Client: Which surface of the target does this binder cover? The target is a carrier domain-containing protein from Actinomycetes, possibly a single domain of it, and the design is a 67-residue minibinder.

Target: MSADTAELEKLLVEWVERWIEGESDMAIGARTNLSHTGLLDSMAIVGLISYLEEQAGTEFDFATYDPMKGVSIQGLIKHCVG

Starting binder: STPKEQLERKIREIKANPNAEEKDLEALMADIKAVSKIPGAITRLEYLVMMVQVMINAGIAAEKAAQ

In silico complex, binder last:
């Protein structure tokens, strides 16, 4: 494993903060429901998942993702590596 | 209509109804996966975007159900 869960959380939070820079000063955490912020569109979430794949060194398996879990950094990391 | 156009319609319907049931969201993800296996039907990027659109709507539905 090239990065642990805490490091992945930090990296993804920073990614989202940069994405929303200039639009909002909203505090983003690992448990924030990203689909409810109104600040991230589908392309942003695709970018975030691609970034997670790159940093974790593994592919995100959409086919097994529970669609009712929603979208949070913690949830994405747990599904991808955990 | 093409398989891609059928998926696009279903996604528009889901976006218009934020109270979509889990079974309908799961069925749509299965349809997107099945269409992705058809050569030339959708690109990898289109597949990822469609799946993420369903994930976003599922998060809205799950949160509303928890109220």

Consultant: It covers a mostly helical patch with a hydrophobic middle and a polar rim. The binder's third helix lays L48, M51, V52 and M55 across the target's I45, V46, F62, Y65 and V71, while binder E63 hydrogen-bonds to target N33 and H36. The second helix lies along the target's A63, D66, P67 and M68. All structures and outcomes here are computed predictions, and none comes from an assay.

Client: The first candidate is L48→R, in the third helix. How does it fare?

Consultant: The modelled interaction gets much stronger. Leucine rests against the target's V46 and F62. Arginine keeps both contacts and adds a hydrogen bond to target S50 and a salt bridge to target E53. Two contacts elsewhere drop out, binder V52 with target F62 and binder A58 with target M68. Arginine probably suits this boundary because its hydrocarbon stem covers the hydrophobic surface while its charged tip reaches the rim. This becomes the parent sequence, on which further replacements are made.

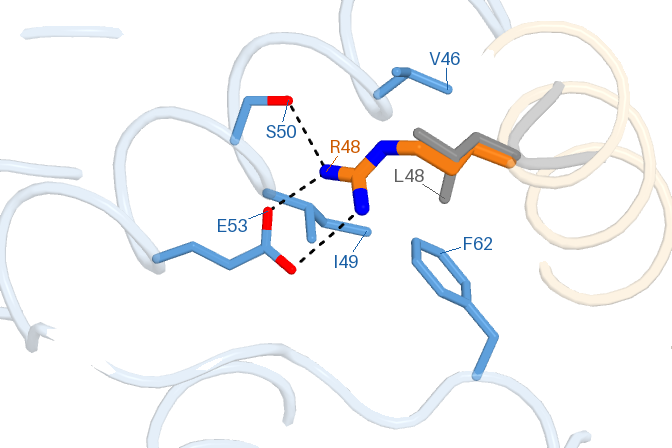
L48→R beside target V46, I49, S50, E53 and F62, with the old side chain gray, the new one orange and target residues blue. Each close-up shows one of several predicted models, with close polar atoms joined by dashes; a bond that most other predictions lack is treated as absent in the text.

Client: What about M51→I + A62→W, in the same helix?

Consultant: The pair is expected to hurt. Isoleucine still meets target F62, but tryptophan only grazes target M68, where alanine sits snugly. Binder L25 and E26 also lose target P67. New contacts, including a hydrogen bond from binder Y47 to the backbone of target A63, do not compensate. Neither replacement can be blamed alone, and neither is kept.

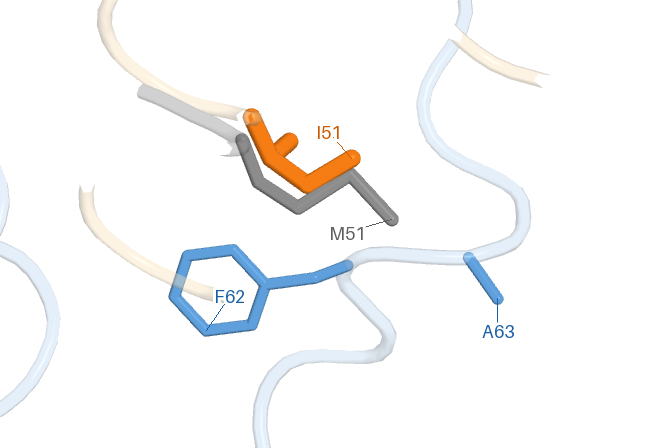
M51→I beside target F62 and A63.

Client: And E22→A, in the second helix?

Consultant: It is computed to be neutral. Alanine removes a negative charge near target D66 and keeps the contact with target M68. That repulsion apparently costs little, and the parent sequence retains E22.

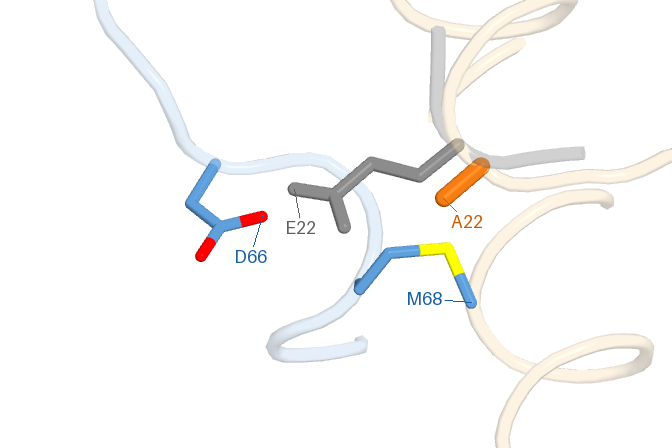
E22→A with target D66 and M68.

Client: What does A58→I do in the third helix?

Consultant: The modelled interaction gets weaker. Alanine fits against target P67, whereas the larger isoleucine hardly engages it, although binder V52 regains target F62. A branched side chain may be unable to settle where a methyl group does. A58 stays.

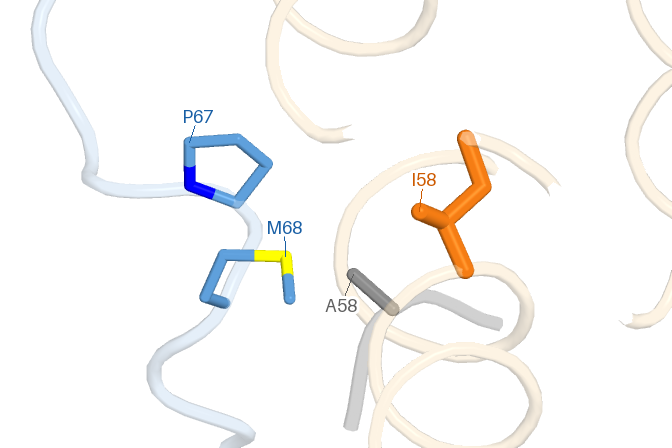
A58→I near target P67 and M68.

Client: How about K33→L + R48→Y?

Consultant: Together they are expected to make little difference. Leucine, like lysine, touches target A63 from the second helix. Tyrosine covers target V46 and F62, and both leans on and hydrogen-bonds to target E53. Arginine's salt bridge and its bond to target S50 are gone, but binder R44 now pairs with target E59. These exchanges may roughly cancel, and the parent sequence is unchanged.

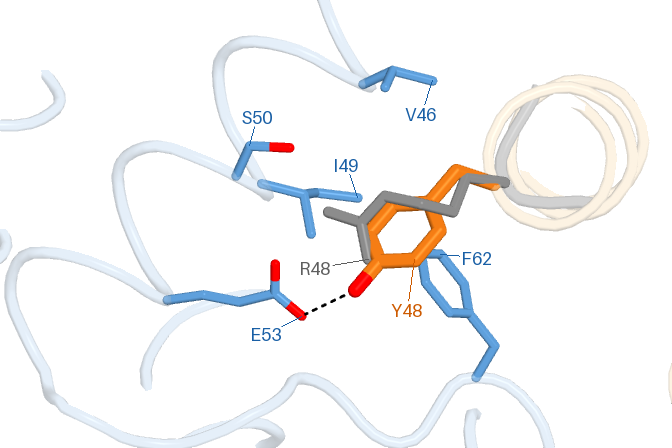
R48→Y among target V46, I49, S50, E53 and F62.

Client: What happens with E26→D, in the second helix?

Consultant: The modelled interaction stays about level. The shorter acid is no longer close to the like-charged target D66, but it also nearly lets go of target P67. Less repulsion may be offset by less packing, and the replacement is not taken up.

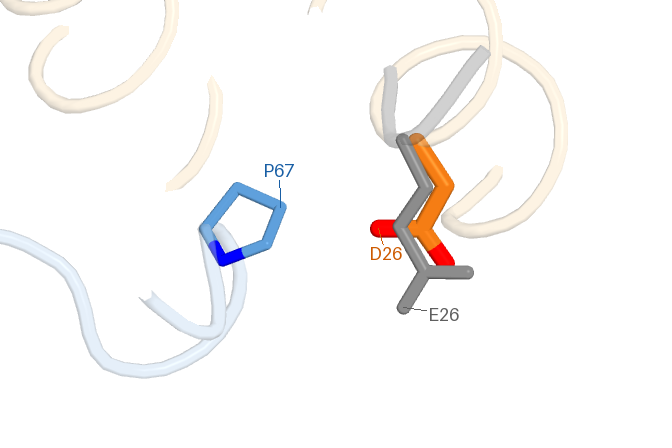
E26→D next to target P67.

Client: And E26→F + R48→L?

Consultant: That candidate is computed to be strongly unfavorable. Phenylalanine lies against target D66 and P67 with no charge conflict. Leucine keeps target V46 and F62 but gives up the bonds to S50 and E53, and binder Y47 loses target F62. Since this reverses the first candidate's replacement, position 48 is the likely main cause, though phenylalanine's own effect is unknown. Both are discarded.

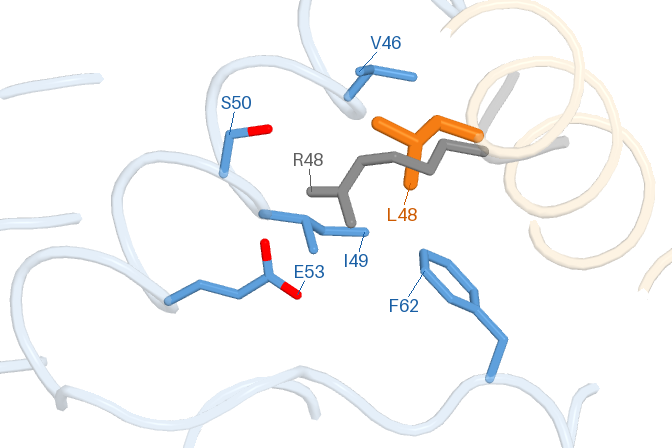
R48→L with target V46, I49, S50, E53 and F62.

Client: What about two charge reversals in the second helix, E26→K + K33→D?

Consultant: They are expected to help. Lysine keeps the contact with target P67 and removes the like charge near target D66, while aspartate touches target A63 as its predecessor does. Binder L25 shifts from target P67 to M68. Unlike aspartate at position 26, lysine relieves the repulsion without sacrificing packing, which is a plausible explanation, but the credit belongs to the pair. Both join R48 in the parent sequence.

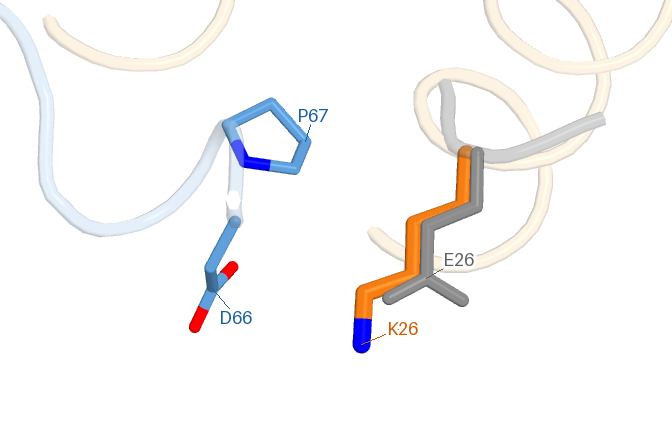
E26→K beside target D66 and P67.

Client: How does G59→H fare in the third helix?

Consultant: It is computed to be unfavorable. Glycine sits just within reach of the target's N33, S35, P67 and G70. Histidine hydrogen-bonds to target N33 and presses against it, H36 and G70. The added contacts look attractive, but a side chain here may crowd a spot where the helix approaches the target closely. Glycine is retained.

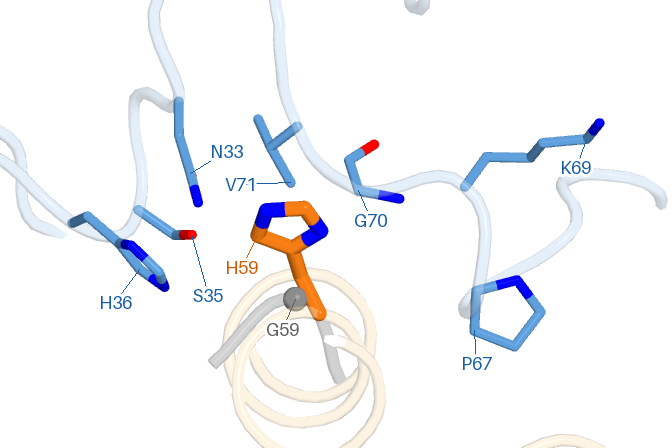
G59→H amid target residues including N33, S35, H36 and G70.

Client: And D31→E, in the second helix?

Consultant: No real change is expected. Neither acid has a lasting contact with the target, and the charge is the same, so the extra length seems to have nothing to act on. D31 remains.

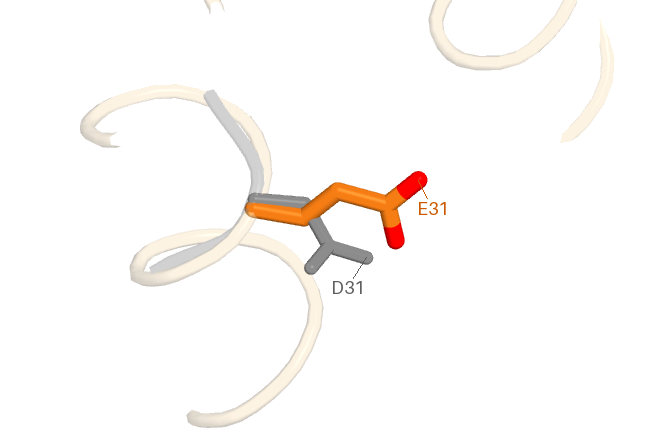
D31→E, with no target residue near enough to draw.

Client: What does N57→I do in the third helix?

Consultant: The modelled interaction gets stronger. Neither side chain steadily touches the target. Elsewhere, binder I60 gains a contact with target S35, and binder M55 loses one with target F60. The contacts do not really explain the gain. Isoleucine generally suits a helix better than asparagine, so an indirect effect is possible. I57 enters the parent sequence.

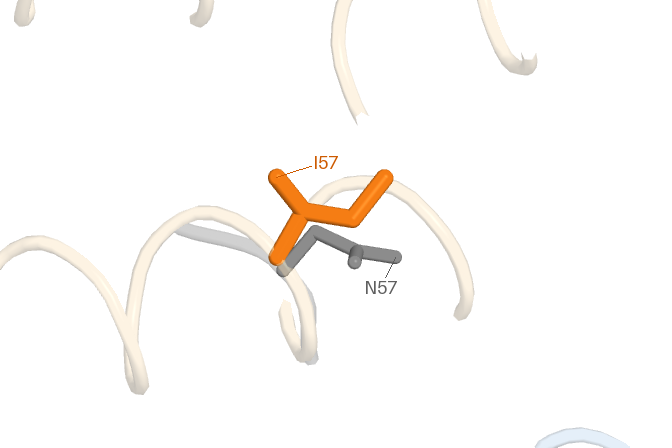
N57→I, with no target residue near enough to draw.

Client: What about L25→I + Q53→K?

Consultant: This pair is computed to be about neutral. In the second helix, isoleucine touches target P67 as well as leucine's partner, M68. In the third, lysine settles against target S42, which glutamine only brushes. Binder I60 loses target S35. The added packing brings no net predicted benefit, and neither replacement carries forward.

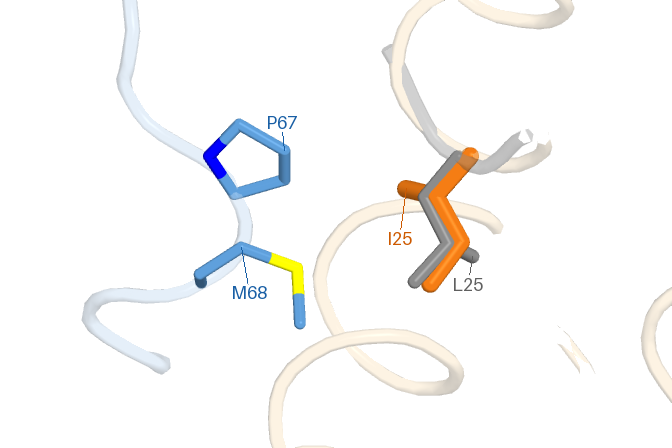
L25→I alongside target P67 and M68.

Client: And E8→L + D31→E?

Consultant: The modelled interaction is essentially unchanged. Position 8, in the first helix, and position 31 make no persistent contact with the target before or after, which fits the result. The parent sequence stands.

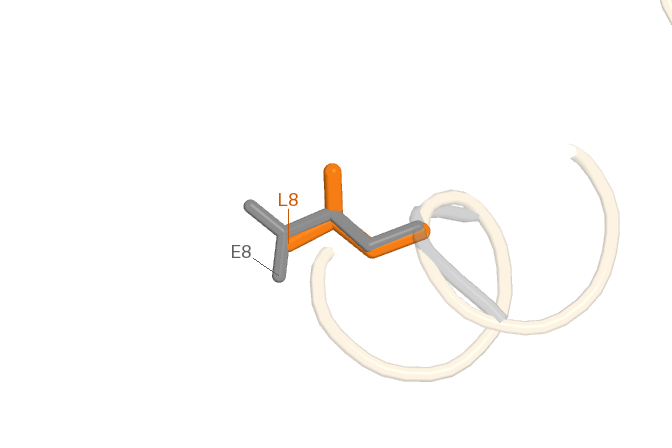
E8→L, with no target residue within drawing range.

Client: How does R48→T compare?

Consultant: It is expected to hurt. Threonine still touches target V46 and F62, but the hydrogen bond to S50 and the salt bridge to E53 disappear. Binder L25 also loses target M68, and binder I60 loses target S35. Threonine is polar but short, which suggests that this position needs the length to reach the target's acid, as arginine and tyrosine do. R48 is kept.

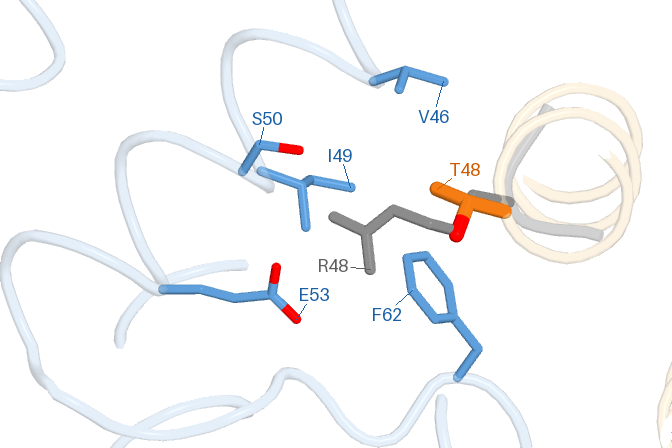
R48→T facing target V46, I49, S50, E53 and F62.

Client: What happens with E22→W?

Consultant: The modelled interaction weakens. Tryptophan removes the like charge near target D66 and touches target P67 as well as M68, but binder L25 and A62 both lose M68. Alanine removes the same charge without a penalty, so the likely trouble is a bulky ring displacing other side chains. E22 stays.

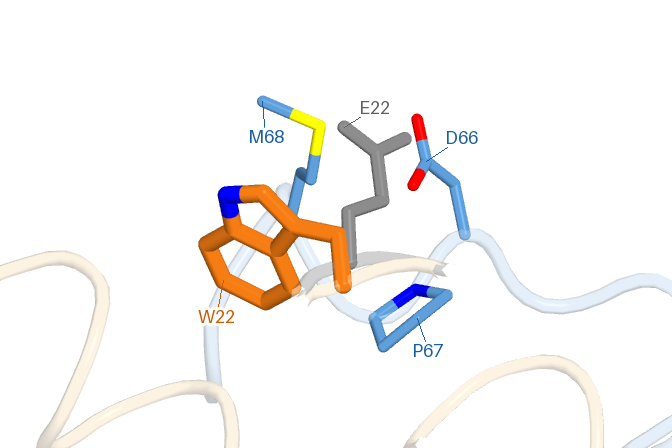
E22→W near target D66, P67 and M68.

Client: And L45→W + A58→W, both in the third helix?

Consultant: They are expected to hurt a great deal. At position 45, tryptophan lies against target M43 and V46, which leucine only skims. At 58, it touches target P67 as alanine does. The second helix, however, seems to be pushed away: binder L25 loses target M68, binder K26 loses target P67, and binder E22 is no longer near target D66. Bulk at 58 would fit the isoleucine result, but this candidate cannot separate the two replacements. Neither is adopted.

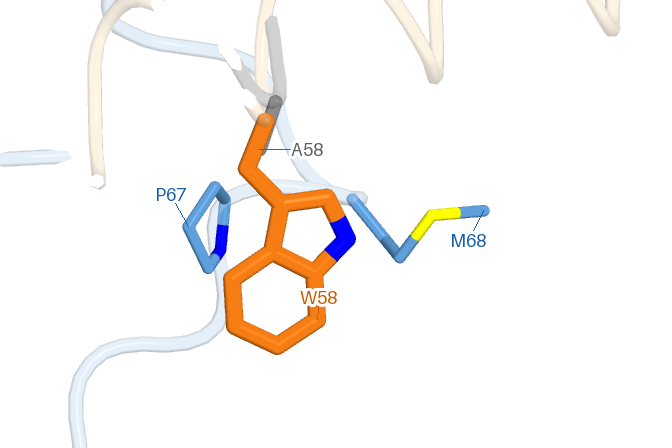
A58→W beside target P67 and M68.

Client: What about R44→K, also in the third helix?

Consultant: It is computed to make little difference. Arginine has only glancing contact with target E53 and E59, and lysine has no steady partner. Binder I60 loses target S35. Position 44 appears peripheral in this parent sequence, which keeps its arginine.

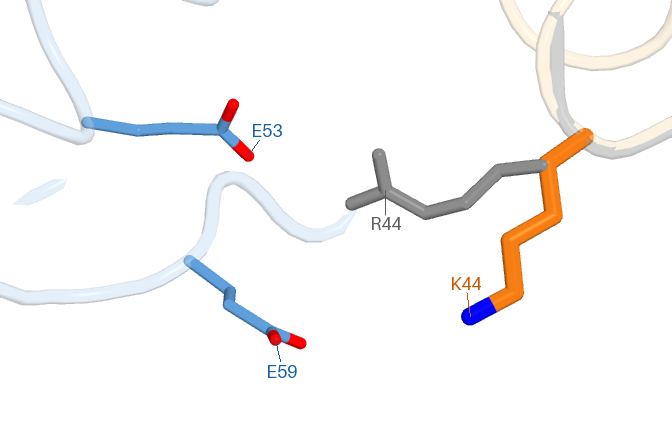
R44→K with target E53 and E59.

Client: How does G59→L fare?

Consultant: The modelled interaction gets much weaker. Leucine presses on target N33, S35 and G70, which glycine scarcely touches. Meanwhile, binder L25 and A62 lose target M68, and binder I60 loses target S35. With both a polar and a hydrophobic side chain computed to be unfavorable here, lack of room is the likeliest reason. G59 remains.

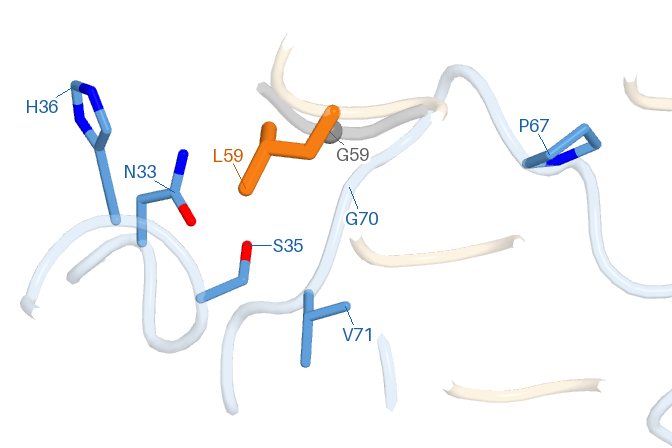
G59→L amid target residues including N33, S35, H36 and G70.

Client: And V49→H + V52→W, in the third helix?

Consultant: The combination is computed to be highly unfavorable. Histidine trades valine's contact with target M43 for one with S42. Tryptophan meets the same target residues as the valine it replaces, S42, I45 and V46, so its bulk finds no new partner. Binder L25, I56 and I60 lose target M68, S42 and S35, respectively. Overfilling the middle of the interface is a reasonable inference, though either replacement could be responsible. Both are left out.

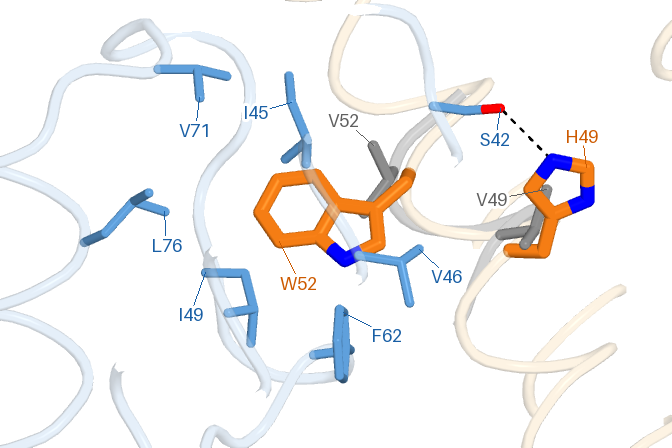
V49→H + V52→W with target residues including S42, I45, V46 and F62.

Client: Which sequence comes out best overall?

Consultant: The one carrying E26→K + K33→D + L48→R + N57→I, whose modelled interaction is much stronger than that of the starting binder. Its interface is predicted with confidence.

Final binder: STPKEQLERKIREIKANPNAEEKDLKALMADIDAVSKIPGAITRLEYRVMMVQVMIIAGIAAEKAAQ

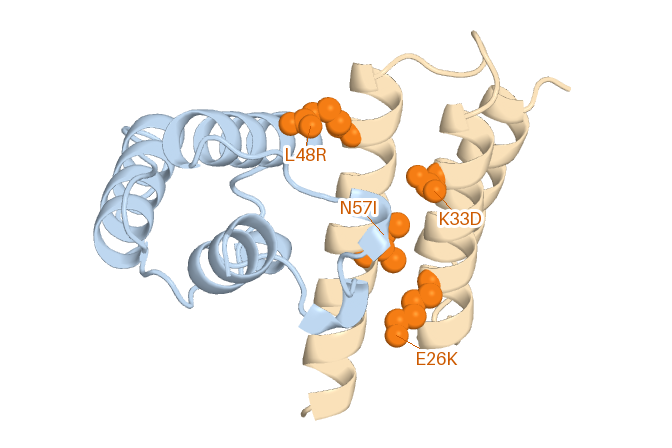
The whole final complex, with the target pale blue, the binder pale orange and the side chains that differ from the start as orange spheres.

Client: So what does this target want from a binder?

Consultant: The predictions favor a closely fitting hydrophobic helix with polar contacts at its edges. Binder Y47, M51 and M55 cover target F62, while binder V49, V52 and I56 cover the target's S42, M43, I45 and V46. The clearest preference is at binder position 48, for a long side chain that crosses target V46 and F62 and bonds to E53. Arginine does this, and tyrosine may be an alternative, though it appears only in a pair. At the other edge, binder E63 hydrogen-bonds to target N33 and H36, but no candidate tests it.

Along the second helix, the predictions favor K26 and D33 together, with binder L25, K26 and M29 resting on target P67 and M68. They also favor isoleucine at binder position 57, despite its lack of steady target contact. They favor keeping binder A58 and G59 small, and they count against tryptophan at 22, leucine or threonine at 48, and the bulky pairing at 49 and 52. On this surface, a larger side chain that adds contacts of its own is often predicted to cost others nearby.